# Shaping a nanobody against the ATP synthase epsilon chain

A glutamate stands out from a strand of the target, its negative charge set close to a patch of phenylalanine, methionine and valine side chains. The target is the ATP synthase epsilon chain from Lactobacillales, and the binder is a 112-residue nanobody. All structures here are computed, and every effect on binding is a prediction drawn from them, not a measurement.

Target sequence: MADNSNTLTVNIVTPDGLVYDHHATMVIVRSVDGDLGIMANHEPIVTPLQIGEVHVRRIDNPGHEDLIAVNGGFMEVSDNVASIVADSAERERDIDLSRAQAARDRAEKEIQAAQSQHDSDELQRAQIALQRAINRINVKNGR

Starting nanobody: EVQLVESGGGLVQAGGSLRLSCVASGIDFSLYYMAWYRQPPGNERDWVATIVRRITKYADSVKGRFTVSRDNAKNTLYLQMNSLEPEDTATYYCWDIMRNIWGQGTLVTVSS

Structure prediction before any mutation:
Amino acid sequence: MADNSNTLTVNIVTPDGLVYDHHATMVIVRSVDGDLGIMANHEPIVTPLQIGEVHVRRIDNPGHEDLIAVNGGFMEVSDNVASIVADSAERERDIDLSRAQAARDRAEKEIQAAQSQHDSDELQRAQIALQRAINRINVKNGR
Amino acid sequence: EVQLVESGGGLVQAGGSLRLSCVASGIDFSLYYMAWYRQPPGNERDWVATIVRRITKYADSVKGRFTVSRDNAKNTLYLQMNSLEPEDTATYYCWDIMRNIWGQGTLVTVSS
């Protein structure tokens, strides 16, 4: 039985499975209403998340934050568990920077093509893809 | 050990409904981190729905037609499937995400 009176469990789930599962003192997310920090004994909340970084301060590694690129989703907090259900997510150490940069370059070309063809649906899709690629690049480079 | 057993599959006409069940057995089981997948004949498994604590998410192809729910008292996960289309024909699996345990599947066939 874990003593979770001052301990937060943070897990991140995507359609591809479990991306992250650790005990933490704090998790910081980019909510649609701004940055939100969660510690143990926070009141229950469900909030949508923007494309952005998630920072986790682990109990077992003080002075260090794990960084995770989270590309949209929701966070639910209750009973000292913070669960993030994301469209996609990658930990900093699992991000391939070259692949993220290629995705950015590809999205930029798709934006230019969609603009010249006046294809507003493709433009929107390409802009979201660019945001997600930049998020991965920022997580990998923002140490 | 936790075991997952799906049931409720069968033959249904397009426009019909089915409710799939996934019964979990084992010590200290909970259904808080669960998903449904399906495998159409000759194809790879496709994600259908996820339920994580109070959050539910659905694949675009099933939004508004399928609903995932759970009954912890019965150790059962449900997938209510409405307005079924022939493209929904597949073997449906439940998945315990945290334990990485899959059920054996239940076949759904939707006739046109």

Residues are numbered sequentially along each chain, with no antibody numbering scheme. At the start, the binder's CDR2 loop lies against that glutamate, E76, and its neighbors, while CDR1 reaches target N11 and CDR3 covers target V13 and D16 to L18. Every mutation is made in the binder, on the best design so far.

## 1. I55->A

Problem: Is I55->A predicted to make this binder stickier to the target?

Solution: No, far less sticky. In CDR2, isoleucine rests against target F74, M75, E76 and V85. With alanine, the model cannot place the binder reliably, probably because a methyl group leaves this largely greasy patch uncovered. I55 stays.

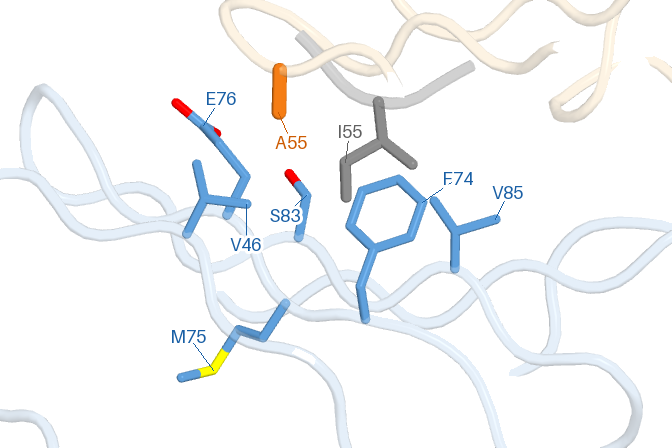
I55->A near target F74, M75, E76 and V85, with the old side chain gray, the new one orange and target residues blue. The close-ups each come from a single predicted structure, whose polar contacts are dashed; the text follows the consensus of the predictions, so the two can differ.

## 2. Y33->V

Problem: What is the computed verdict on Y33->V: a help, a hindrance, or neither?

Solution: A major hindrance. This CDR1 tyrosine leans on target N11 and hydrogen-bonds to N11 and S83. The variant has no dependable binding position, plausibly because valine lacks both the reach and the hydroxyl. Y33 stays.

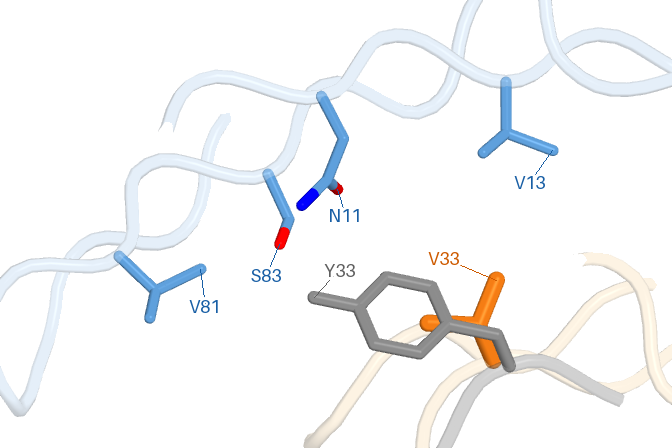
Y33->V with target N11, V13, V81 and S83.

## 3. I55->T

Problem: Is modeled binding better after I55->T, or not?

Solution: It is much worse, and how the binder would sit becomes uncertain. Threonine branches like isoleucine but is shorter and polar. The target patch around F74 and V85 seems to need more hydrocarbon than it offers.

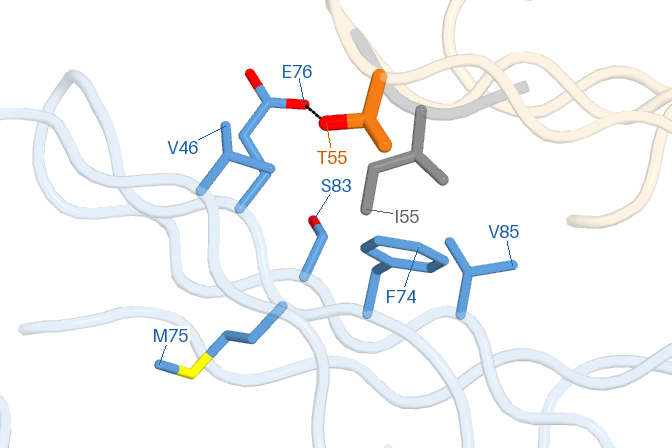
I55->T beside target F74, M75, E76 and V85.

## 4. R53->A

Problem: Would R53->A be expected to bind any differently from the best design so far?

Solution: Yes, far more weakly. This CDR2 arginine lies along target E76 and V81, forms a salt bridge with E76, and hydrogen-bonds to the side chain and backbone of S78. Alanine can supply little of that, and no convincing complex emerges.

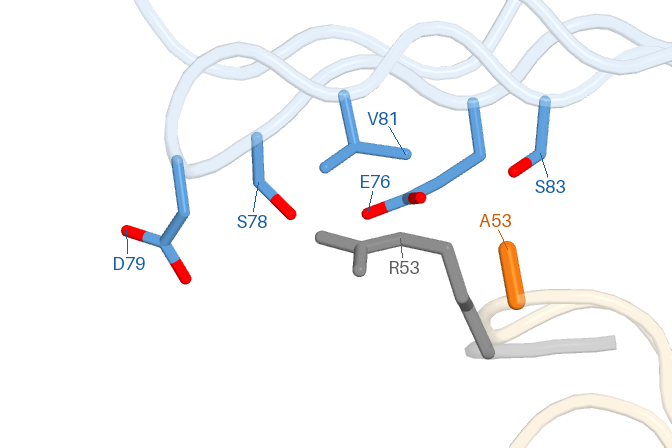
R53->A, with the variant laid onto the earlier design's pose, near target E76, S78 and V81.

## 5. R53->N + R54->N

Problem: Put plainly, does R53->N + R54->N help or harm predicted binding?

Solution: It harms. Both arginines form salt bridges with target E76. With neutral asparagines the binder sits differently: N53 only grazes target E108, and N54 finds no lasting partner. Losing the hold on E76 may explain the move, but the blame cannot be divided between the mutations.

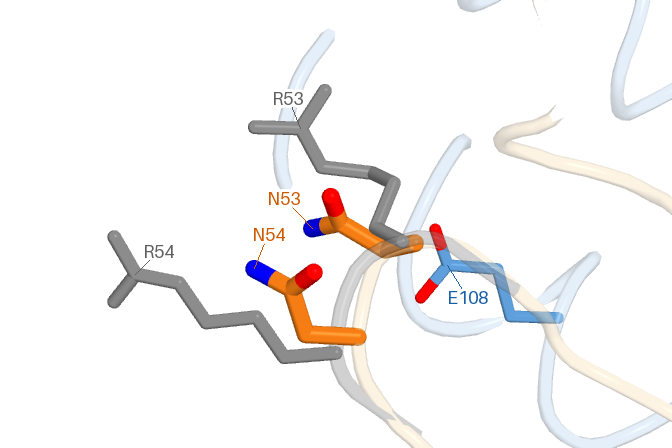
R53->N + R54->N, with the old binder laid onto the new pose, near target E108.

## 6. R54->S

Problem: Is computed binding gained or reduced with R54->S?

Solution: Gained. Arginine's salt bridge to target E76 gives way to hydrogen bonds from serine's backbone and side chain. Binder R53 also gains hydrogen bonds to target S83 and the V81 backbone. A small polar residue may hold the glutamate closely while leaving its neighbor room to settle. S54 is carried forward.

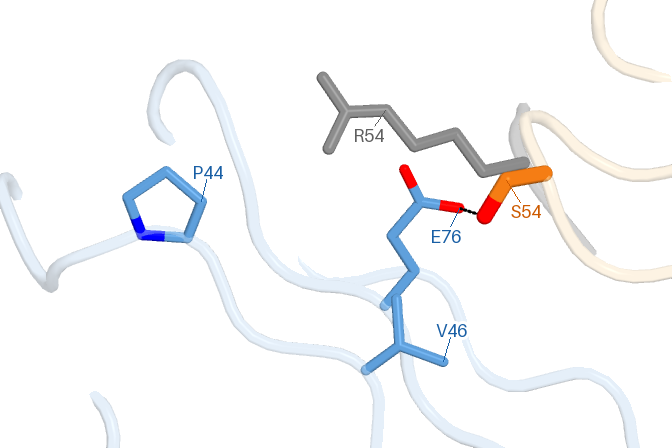
R54->S with target P44, V46 and E76.

## 7. R53->T

Problem: Does R53->T make the binder stickier in the model?

Solution: No, much less sticky, with no trustworthy placement on the target. Arginine now spans target E76, S78, V81 and S83. Threonine can form hydrogen bonds, but is probably too short to reach across these residues.

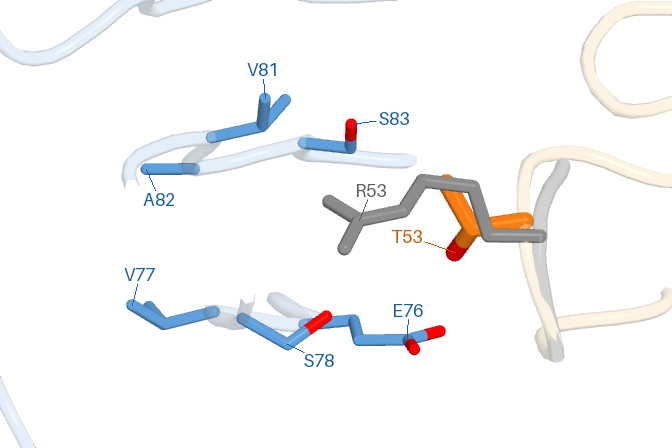
R53->T, with the variant laid onto the earlier design's pose, near target E76, S78, V81 and S83.

## 8. I55->L + M98->K

Problem: Is I55->L + M98->K a predicted help, a hindrance, or neither?

Solution: A help. Leucine keeps isoleucine's contacts with target F74, M75, E76 and V85. In CDR3, position 98 trades methionine's contact with target L18 for a lysine salt bridge to D21, and binder K57 nestles against target D87. The new charge pair is an appealing explanation, but neither mutation is tested alone. Both are carried forward.

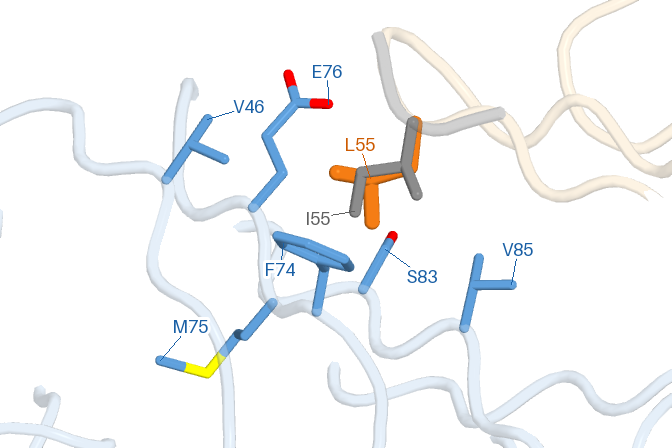
I55->L among target F74, M75, E76 and V85.

## 9. S54->Y

Problem: Is binding expected to be better after S54->Y?

Solution: No, it is worse. Tyrosine presses against target E76 without serine's hydrogen bonds. Binder R53 loses its close fit to E76 and its bonds to target S83 and the V81 backbone. Like the original arginine, a bulky residue here seems to hamper its neighbor. S54 stays.

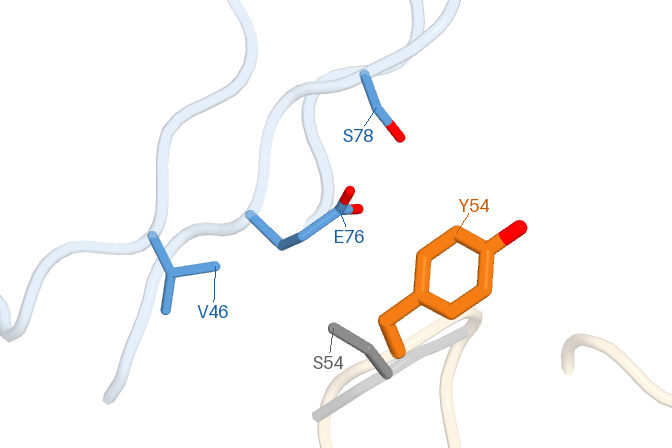
S54->Y with target V46, E76 and S78.

## 10. R99->K

Problem: Would R99->K change modeled binding relative to the best design so far?

Solution: No, it is essentially the same. Neither side chain at this CDR3 position keeps hold of the target, and the positive charge is preserved. R99 stays.

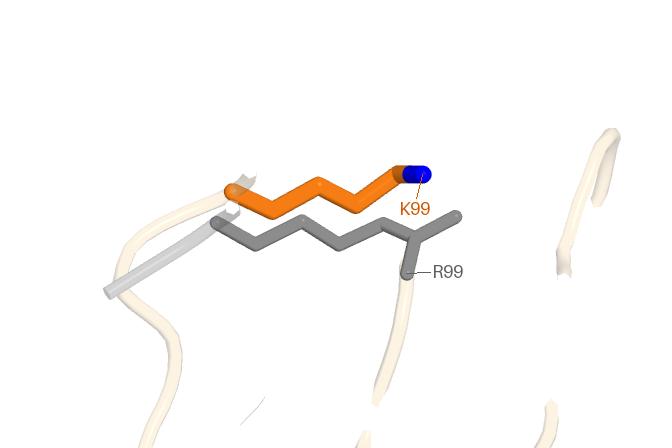
R99->K, with no target residue close enough to be drawn.

## 11. W95->M

Problem: Does W95->M help or harm, according to the prediction?

Solution: It helps. The CDR3 tryptophan lies against target D16 and G17, whereas methionine makes no persistent contact, and binder I97 also lets go of G17. The contacts do not explain the gain, though a large ring may fit awkwardly against this polar loop. M95 is carried forward.

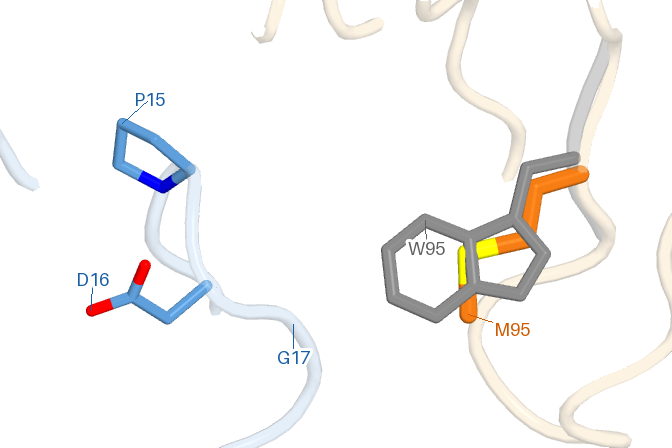
W95->M near target P15, D16 and G17.

## 12. R53->M

Problem: Is predicted binding gained or reduced with R53->M?

Solution: Neither; it is about unchanged. Arginine's salt bridge to target E76 and its hydrogen bonds along the strands disappear. Methionine instead lies across E76, S78 and S83, and binder Y33 recovers a hydrogen bond to target S83. This suggests that a long side chain covering the surface can stand in for the charge. R53 stays.

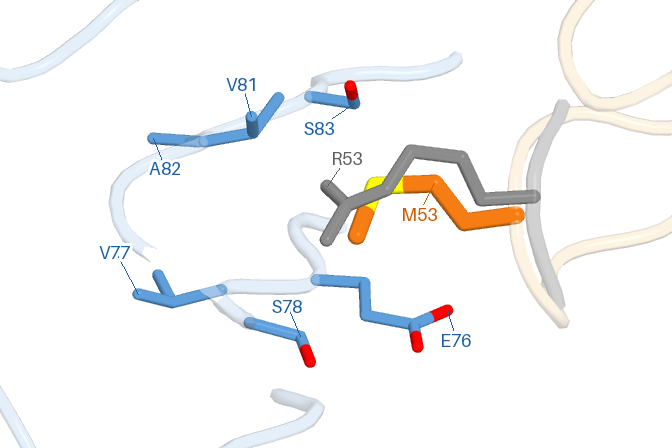
R53->M with target E76, S78, V81 and S83.

## 13. L55->H

Problem: Is L55->H expected to make the binder stickier?

Solution: No, far less sticky. Histidine touches target V46 and F74 but gives up leucine's contacts with M75, E76 and V85. Binder R53 loses its salt bridge and backbone hydrogen bond to E76, although Y33 gains a bond to target S83. A flat, polar ring seems a poor match for this hydrophobic patch.

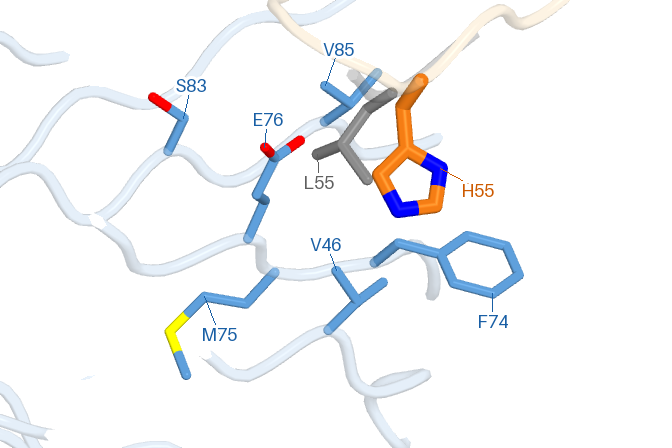
L55->H beside target V46, F74, M75, E76 and V85.

## 14. V52->Y

Problem: What is the model's verdict on V52->Y: help, hindrance, or neither?

Solution: A large hindrance. This CDR2 valine fits against target V13 and V85. Tyrosine keeps V85 and reaches N11 and S83 with hydrogen bonds, while binder Y33 picks up target V13 and L18, and binder K57 meets target F74. However, binder R53 loses part of its grip on target E76 and V81. The ring probably forces a rearrangement that costs more than the new contacts repay.

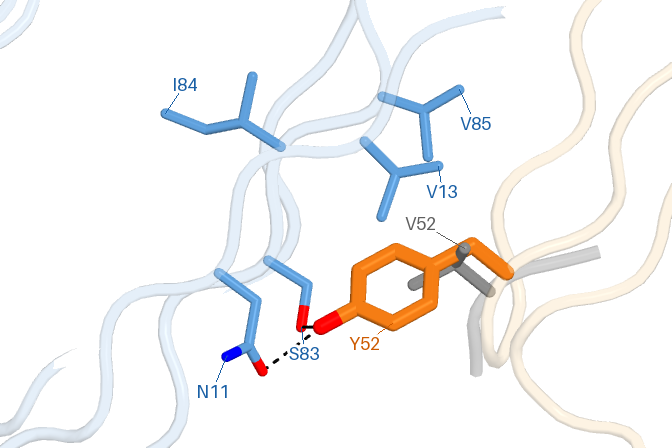
V52->Y with target N11, V13, S83 and V85.

## 15. T50->I

Problem: Is computed binding better after T50->I, or not?

Solution: Not better; it is about the same. Threonine in CDR2 only brushes target V13 and V85. Isoleucine fits against both and against P15, which binder K57 now touches too. The hydrophobic match looks sensible, and the contacts do not reveal why it brings no gain. T50 stays.

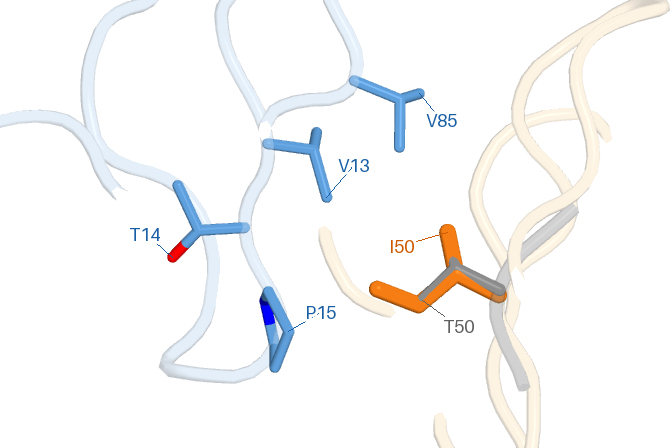
T50->I near target V13, P15 and V85.

## 16. K57->V + K98->L

Problem: Would K57->V + K98->L be predicted to bind any differently?

Solution: Yes, far more weakly, and the model settles on no reliable arrangement. K57 in CDR2 runs along target V85, A86 and D87 and pairs with the charge of D87, while K98 pairs with target D21. Uncharged replacements cannot make these salt bridges, a likely cause, though each mutation's share is unknown. Both lysines stay.

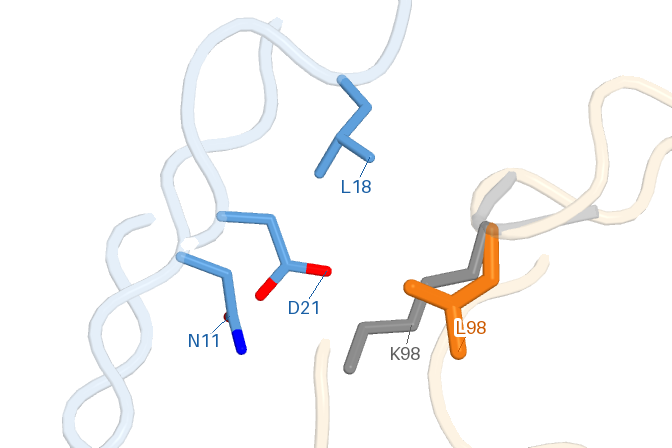
K98->L, with the variant laid onto the earlier design's pose, near target N11, L18 and D21.

## 17. Y33->V + R53->K

Problem: In plain terms, does Y33->V + R53->K help or harm modeled binding?

Solution: It harms, severely. Valine touches target V13 in place of tyrosine's hold on N11. Lysine retains only a hydrogen bond to target S78 from arginine's network, despite carrying the same charge. Since Y33->V is very damaging alone in an earlier design, this variant cannot show what lysine itself costs.

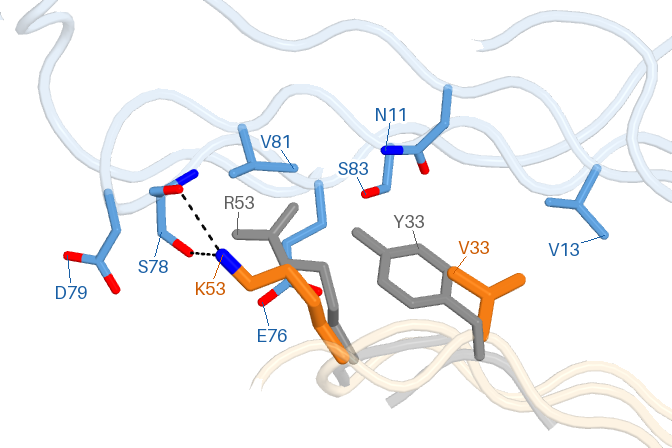
Y33->V + R53->K with target N11, V13, E76, S78 and S83.

## 18. R53->G

Problem: Is expected binding gained or reduced with R53->G?

Solution: Reduced. Glycine scarcely meets target E76 and gives up arginine's contacts with S78, V81 and S83. Binder Y32 gains a hydrogen bond to E76, which may soften the loss. The drop is milder than with alanine or threonine, though those are tested in earlier designs. R53 stays.

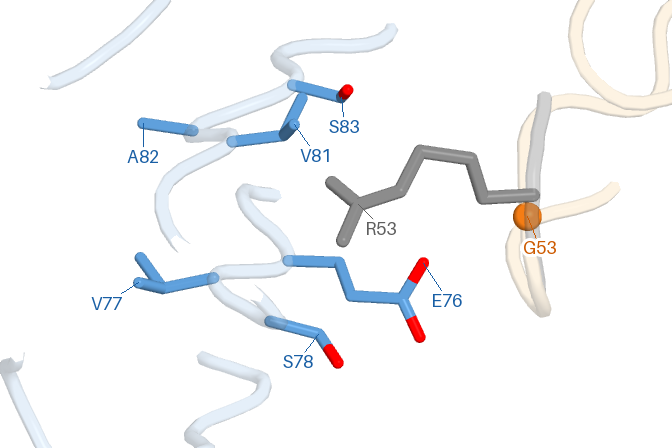
R53->G near target E76, S78, V81 and S83.

## The final design

The best design overall is variant 11, which carries R54->S + I55->L + W95->M + M98->K. It is predicted to bind far better than the start, and its interface is modeled with confidence.

Final nanobody: EVQLVESGGGLVQAGGSLRLSCVASGIDFSLYYMAWYRQPPGNERDWVATIVRSLTKYADSVKGRFTVSRDNAKNTLYLQMNSLEPEDTATYYCMDIKRNIWGQGTLVTVSS

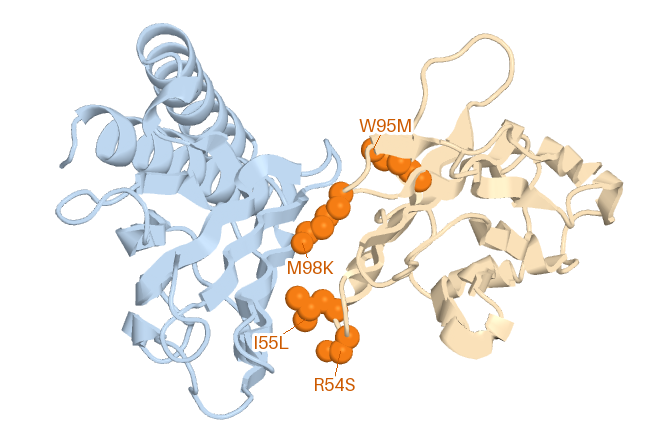
The whole final complex, with the target pale blue, the binder pale orange and side chains that differ from the start as orange spheres.

## What this target wants from a binder

The predictions favor an interface carried mainly by CDR2. Binder position 55 needs a sizable aliphatic side chain, leucine or isoleucine, against target F74, M75 and V85. Position 53 needs a long one across target E76, S78 and S83, with arginine and methionine doing about equally well. Position 54 does best with a small serine that hydrogen-bonds to E76, and position 52 with a compact valine against target V13 and V85.

Around this core, the models favor binder Y33 at target N11, and lysines at 57 and 98 facing target D87 and D21, although the lysines are only tested in paired mutations. Methionine is preferred to tryptophan at 95. Binder Y37 and W47 meet target P15, and binder I97 meets target V13 and L18, but their importance is untested.

The predictions argue against short side chains at 53, small or polar ones at 55, valine at 33, tyrosine at 52 or 54, and removing both lysines together. Extra contacts alone do not ensure better predicted binding, especially when they unsettle the fit around target E76.